User: The target is a type IV pilus biogenesis protein from Salipiger marinus, possibly just one domain of it. Its sequence is: MAQTGTPPQIAATATTQAPLPRSRPLLLGVFGRDQHRAALVLKKNGRTEAVGIGDMVDGAQVVAIDQNRIALARRGAAQWITLPN

The starting binder is this nanobody: QVQLVESGGGVVQPGRSLRLSCAASGSVSGIYEMGWYRQAPGKQRELVASIWLQIGIINYADSVKGRFTISRDNSKNTMYLQMNSLKPEDTAVYYCYANAVVLTPSGKWEVAKYWGQGTQVTVSS

Structure prediction before any mutation:
């Protein structure tokens, strides 16, 4: 799998107004539209990665990407992950 | 491709303020993070402030907390850095940056980083 560049990590001294969930993977953004969407996720290893339908993240496969959420499948069960806001 | 244009740098006395602007153009819909780095002579480039657009996280370097404020005008794709109570140690070239999700020609989603050309800020008597 080739990538244009390594995603930056979120700075350790964040000054967010609301605490981020500690669970991983964490959805940081959704981009594109219709059938050509990508999700930006913060993985268990602390790295940020752009993923599309069919990609693996933290041992789960991305099976859907909506405007503000993604569906991850493990062992045939799907879990929806929503943007923190 | 994303183009970034900084403005607002200059020479000011200690204690004064400056406001930097960074206008983004081109393929801006994929941008997920924007921010400022600075580089003083003889030093490594350091993060000053960043904003994560969809989740609203804002980060500041400890050396500028309480003095600098990053903000964004969504309608103009423009990010600002308000720099108050400037000190000689803030003297540096300030670079705007943006991180974006992009679709490669092979159909793969990836991340890319873009830099502005930099704007000089000089704080001296």

Where does it sit?

Advisor: It lies against strands carrying the target's Leu28, Phe31 and Leu40, and reaches nearby loops at Leu20, His36 and Pro84. Its CDR2 and CDR3 loops supply most of the contacts. Numbering is sequential along each chain and follows no antibody scheme. Every structure and outcome here is a computed prediction, with no laboratory measurement behind it.

User: What does Val111Gln do in the first round?

Advisor: Predicted affinity is much higher, and this becomes the reference, the design to beat. In CDR3, valine made a backbone hydrogen bond with the target's Gly5. With the binder repositioned, glutamine lies against the target's Leu40 and Thr48 and hydrogen-bonds to Thr48. Its longer reach and polar tip probably suit this mixed surface.

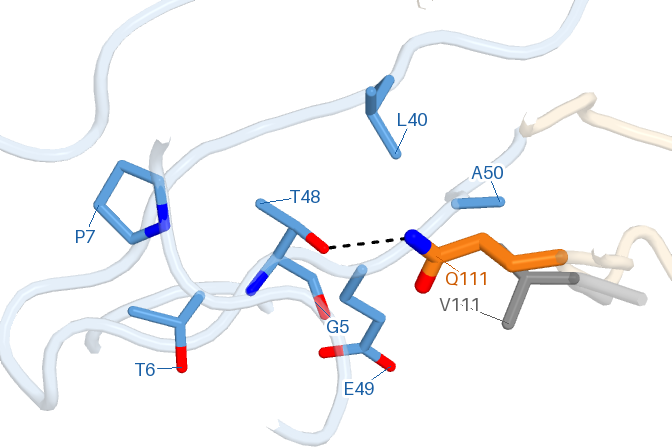
Val111Gln near the target's Leu40 and Thr48, with the old side chain gray, the new one orange and target residues blue. Each close-up shows one of several predicted models, with close polar atoms joined by dashes; a bond that most other predictions lack is treated as absent in the text.

User: And Ile57Tyr, in CDR2?

Advisor: It is a better predicted binder and takes over as the reference. Isoleucine met the target's Leu20, while tyrosine also reaches Gln17. The broad ring seems to cover this loop better, although the binder's Gln111 loses its packing against Thr48.

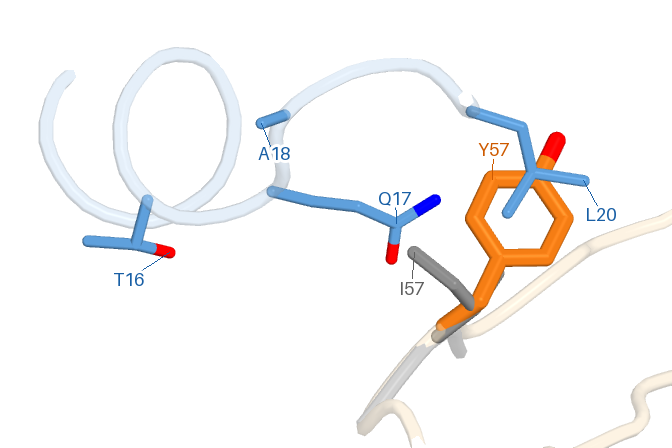
Ile57Tyr beside the target's Gln17 and Leu20.

User: What about Leu103Trp?

Advisor: Predicted affinity is about the same, so the reference stays. Either side chain at this CDR3 position rests against the target's His36, and the larger ring finds no new partner.

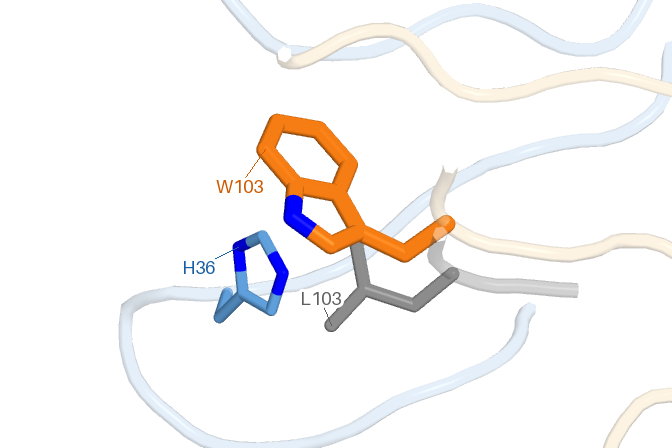
Leu103Trp with the target's His36.

User: How does Trp52Tyr + Ile58Thr fare?

Advisor: The pair makes a poorer predicted binder and is dropped. Tyrosine keeps tryptophan's contact with the target's Leu28, and threonine adds a hydrogen bond to the target's Gln17. However, the binder's Val101 loses the target's Leu40. Neither CDR2 mutation can be blamed individually.

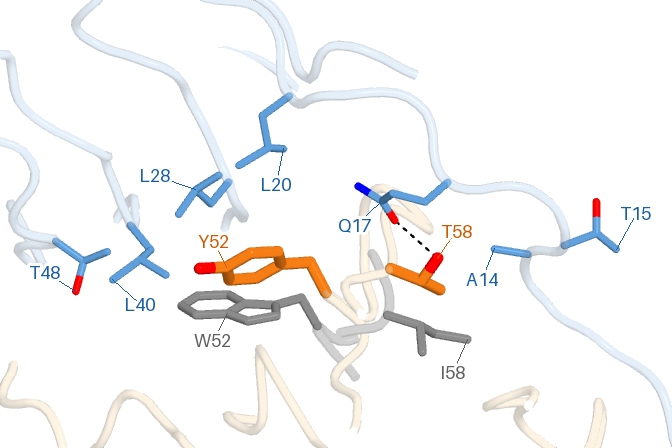
Trp52Tyr + Ile58Thr near the target's Gln17 and Leu28.

User: What happens with Leu53Asp + Gly56Leu?

Advisor: Predicted affinity hardly changes, and neither is kept. Position 53 has no stable partner before or after, while Leu56 reaches the target's Asn85, which glycine did not. Elsewhere CDR2 gains some contacts and loses others, including those with the target's Gln17, so the effects may cancel.

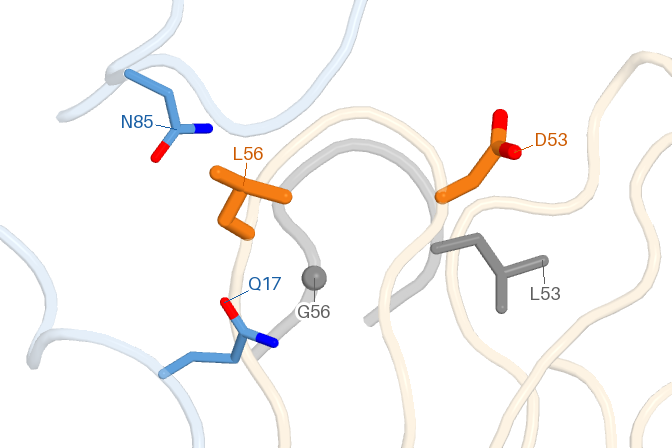
Leu53Asp + Gly56Leu with the target's Gln17 and Asn85.

User: And Val101Ser, in CDR3?

Advisor: Predicted affinity is far lower, so valine stays. It nestles among the target's Phe31, Leu40 and Ala50, whereas serine meets only Phe31. A small polar group is probably a poor filler for that hydrophobic patch.

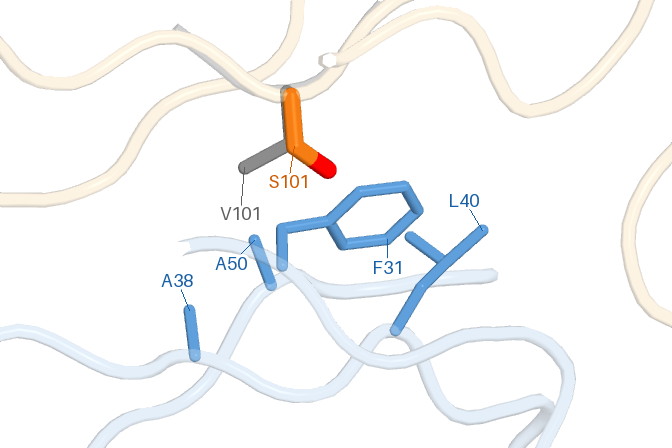
Val101Ser among the target's Phe31, Leu40 and Ala50.

User: What does Gly56Leu + Ile58Thr give?

Advisor: A comparable predicted binder, leaving the reference as it is. Leu56 only grazes the target's Ala18 and Asn85, and position 58 exchanges its backbone hydrogen bond to the target's Gln17 for a faint contact. That bond appears dispensable here.

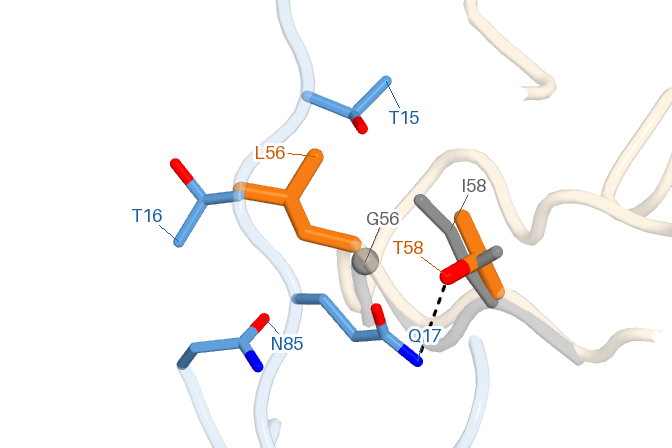
Gly56Leu + Ile58Thr near the target's Gln17 and Asn85, with the old binder laid onto the new pose.

User: How about Tyr32Leu + Val101Phe?

Advisor: This is a much poorer predicted binder and is discarded. Tyr32 in CDR1 and Val101 both lay against the target's Phe31 and Leu40, but the variant cannot be placed on the target with confidence. Phenylalanine may be too bulky for valine's space, though the two effects cannot be separated.

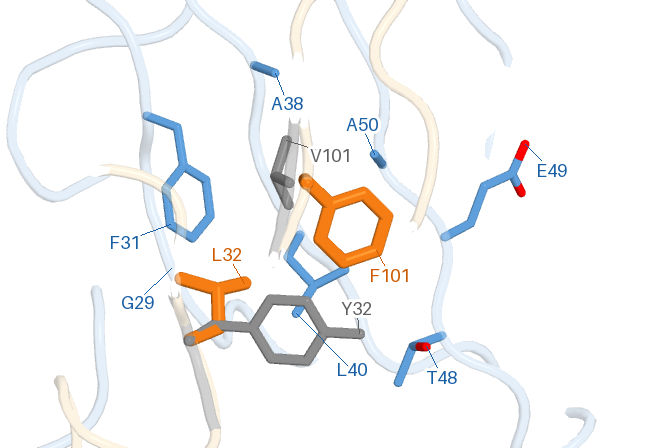
Tyr32Leu + Val101Phe near the target's Phe31 and Leu40, with the variant laid onto the earlier design's pose.

User: What does Ile55Thr do?

Advisor: Predicted affinity is lower, and the reference stands. Like isoleucine, threonine touches the target's Leu28 and Pro84, but with less nonpolar surface. The binder also resettles, with Gln54 leaving the target's Phe31 and Tyr57 and Ile58 leaving its Gln17. Either effect could contribute.

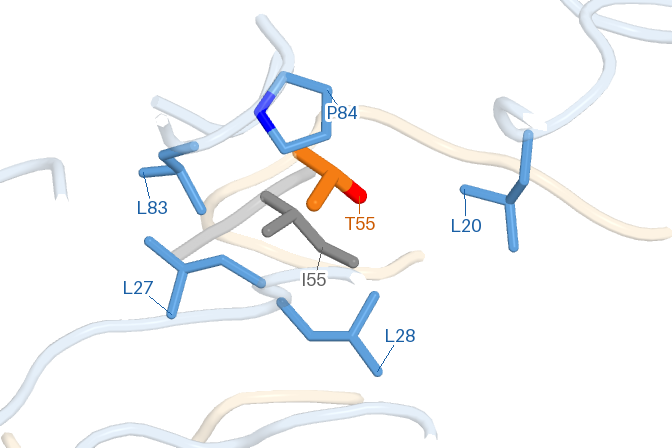
Ile55Thr beside the target's Leu28 and Pro84.

User: And Trp52Thr?

Advisor: It is a far poorer predicted binder, so tryptophan remains. The ring leaned on the target's Leu28, while threonine finds no lasting contact. The binder's Val101 and Gln111 also lose the target's Leu40, suggesting that a large side chain here helps seat the whole interface.

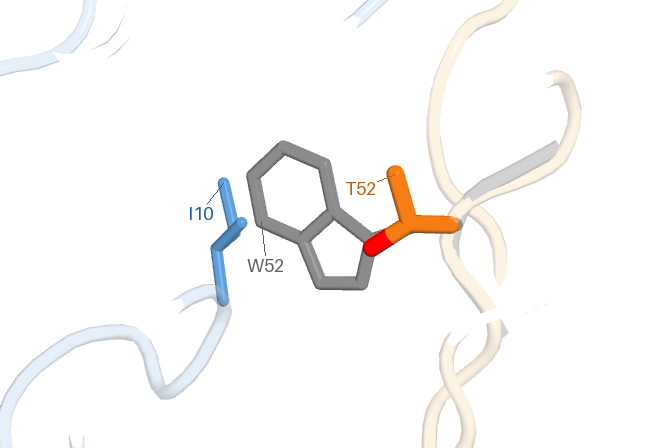
Trp52Thr with the target's Ile10, the old binder laid onto the new pose.

User: What comes of Tyr57Asn + Val101Ala?

Advisor: Much lower predicted affinity, and both are rejected. Asparagine only brushes the target's Gln17 and Leu20, where tyrosine sat firmly. Alanine, like serine earlier, keeps the target's Phe31 but loses Leu40 and Ala50. Both remove hydrophobic surface, and their shares of the loss are unclear.

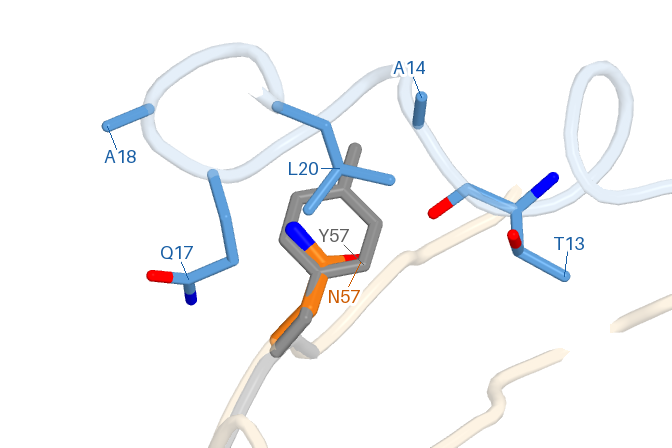
Tyr57Asn near the target's Ala14, Gln17 and Leu20, with the old binder laid onto the new pose.

User: How does Ile31Val + Tyr57Lys compare?

Advisor: It is a poorer predicted binder and goes no further. The binder's position 31, in CDR1, skims the target's Phe31 either way. Lysine holds none of tyrosine's contacts with the target's Gln17 and Leu20, making it the likelier cause.

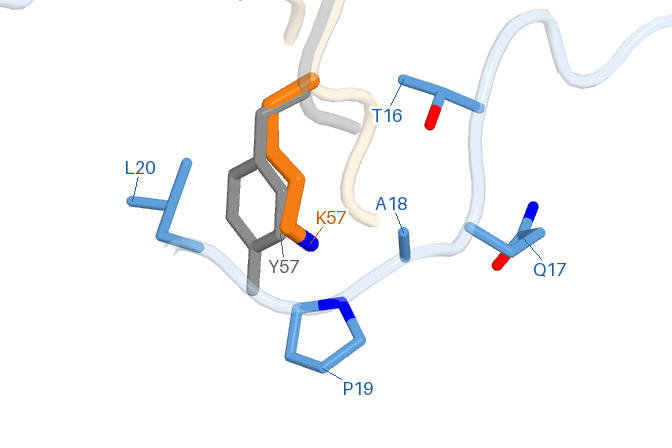
Tyr57Lys near the target's Gln17 and Leu20.

User: What about Gly30Ser?

Advisor: Predicted affinity is essentially unchanged, and glycine stays. Both residues make only glancing contact with the target's Phe31, so this CDR1 position seems peripheral.

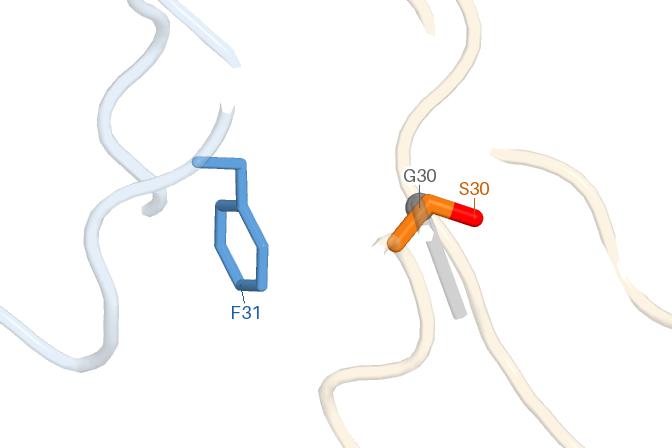
Gly30Ser beside the target's Phe31.

User: And Tyr57Lys by itself?

Advisor: Predicted affinity is lower, so the reference keeps tyrosine. Lysine loses the target's Leu20 and scarcely reaches Gln17. A flexible, charged chain apparently cannot replace the ring, and this mutation could account for the earlier loss alongside Ile31Val.

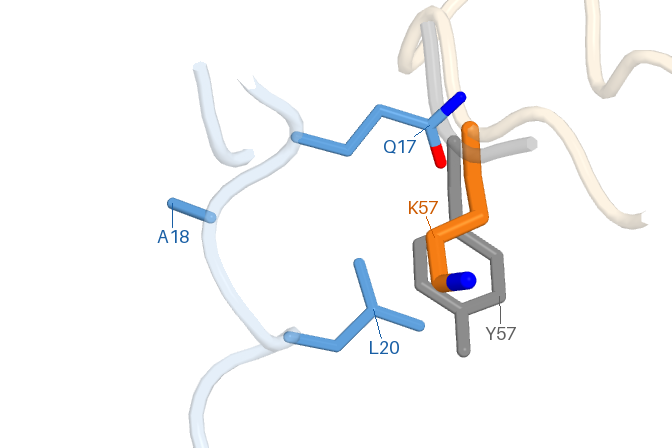
Tyr57Lys with the target's Gln17, Ala18 and Leu20.

User: What does Ile55Gly + Leu103Ile do?

Advisor: The result is a much poorer predicted binder, which is set aside. Without a side chain, position 55 retains only faint contact with the target's Leu28 and Pro84, while Ile103 loses the target's His36. Packing thins in both binder loops, so neither mutation takes sole blame.

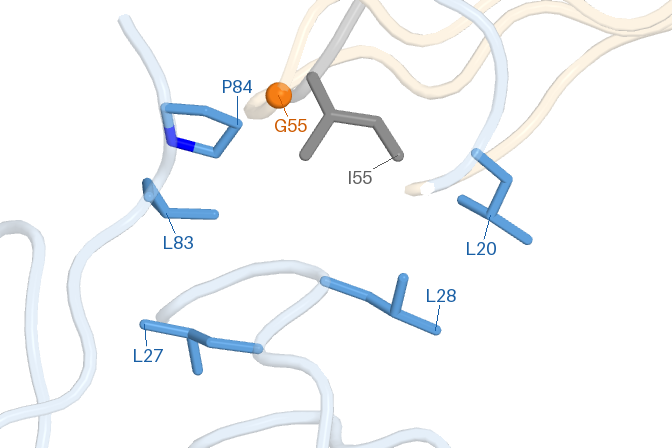
Ile55Gly near the target's Leu28, Leu83 and Pro84.

User: How does Tyr32Ala + Ile55Thr fare?

Advisor: Predicted affinity is higher, and the pair enters the reference. Ala32 keeps the target's Phe31 but gives up Leu40, and Thr55 still meets its Leu28 and Pro84. As the binder settles differently, Trp52 gains the target's Leu40 and Thr48, and Gly56 forms a backbone hydrogen bond with its Ala18.

Ile55Thr alone lowered predicted affinity, so Tyr32Ala makes the difference in that background, perhaps by freeing room near the target's Leu40. Its effect without Thr55 is unknown.

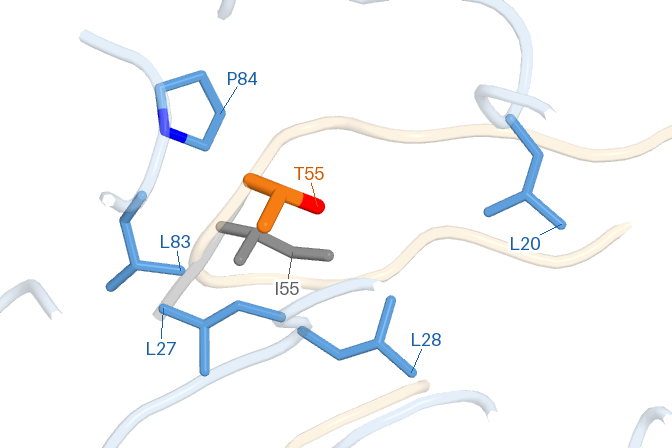
Ile55Thr with the target's Leu20, Leu28 and Pro84.

User: What does Tyr57Val do to this reference?

Advisor: Predicted affinity is far lower, and tyrosine is retained. Its ring now sits among the target's Leu20, Pro21, Leu26, Leu28 and Pro84, of which valine reaches only Leu20. The binder's Gly56 and Ile58 also lose their backbone hydrogen bonds to the target's Ala18. The ring probably both fills this hydrophobic hollow and steadies the neighboring backbone.

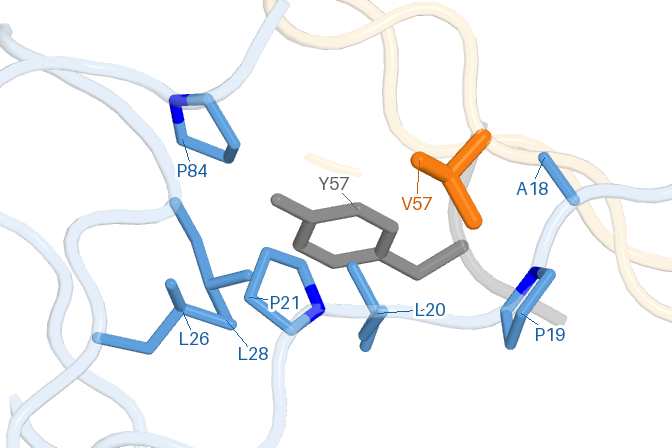
Tyr57Val among the target's Leu20, Pro21, Leu26, Leu28 and Pro84.

User: And Trp52Tyr alone?

Advisor: It is a similar predicted binder, so the reference holds. Tyrosine keeps the target's Leu28 and trades Leu40 and Thr48 for Leu20. Either aromatic ring seems adequate here. The earlier loss with Ile58Thr may reflect that pairing or the older reference.

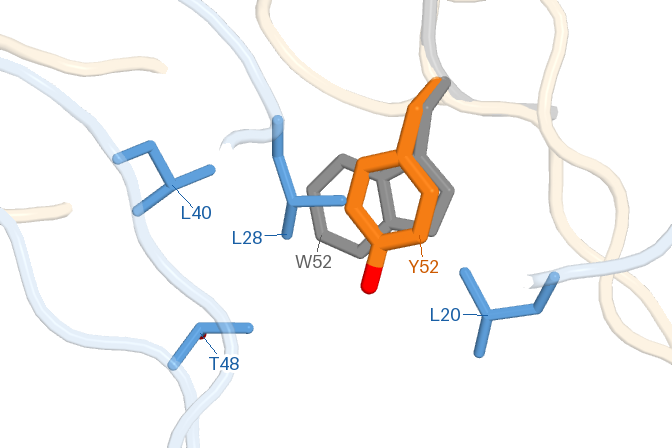
Trp52Tyr with the target's Leu20, Leu28, Leu40 and Thr48.

User: What about Gly56Ala?

Advisor: Predicted affinity stays about level, and the mutation is not adopted. Alanine preserves the backbone hydrogen bond with the target's Ala18 and adds contact with Thr15, to no evident benefit.

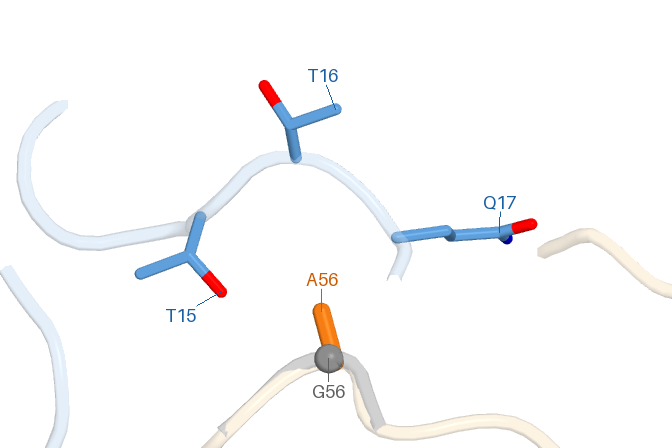
Gly56Ala near the target's Thr15, Thr16 and Gln17.

User: Which design is best overall?

Advisor: The one carrying Tyr32Ala + Ile55Thr + Ile57Tyr + Val111Gln. It is a far better predicted binder than the start, with a confidently modelled interface. Its sequence is: QVQLVESGGGVVQPGRSLRLSCAASGSVSGIAEMGWYRQAPGKQRELVASIWLQTGYINYADSVKGRFTISRDNSKNTMYLQMNSLKPEDTAVYYCYANAVVLTPSGKWEQAKYWGQGTQVTVSS

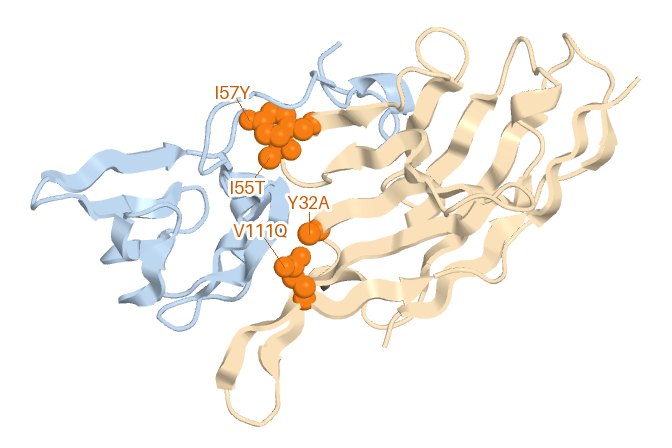
The whole final complex, with the target pale blue, the binder pale orange and side chains that differ from the start as orange spheres.

User: So what does this target want from a binder?

Advisor: The predictions favor hydrophobic coverage with well-placed hydrogen bonds around it. In CDR2, they favor an aromatic ring at 52 over the target's Leu28, and tyrosine at 57 between its Leu20, Leu26 and Pro84. The backbone of binder residues 56 and 58 pairs with the target's loop around Ala18.

In CDR3, they favor a compact hydrophobic valine at 101 against the target's Phe31 and Leu40, and glutamine at 111 hydrogen-bonding to its Thr48. The binder's Trp109 covers the target's His36 to Ala38, but was never varied. Alanine at 32 and threonine at 55 are favored as a pair.

The predictions argue against shrinking binder positions 52, 57 or 101 to small side chains, placing lysine at 57, or using threonine at 55 while Tyr32 remains. Tyr32Leu + Val101Phe and Ile55Gly + Leu103Ile are also combinations to avoid, and extra bulk at 30, 56 or 103 brings no predicted gain.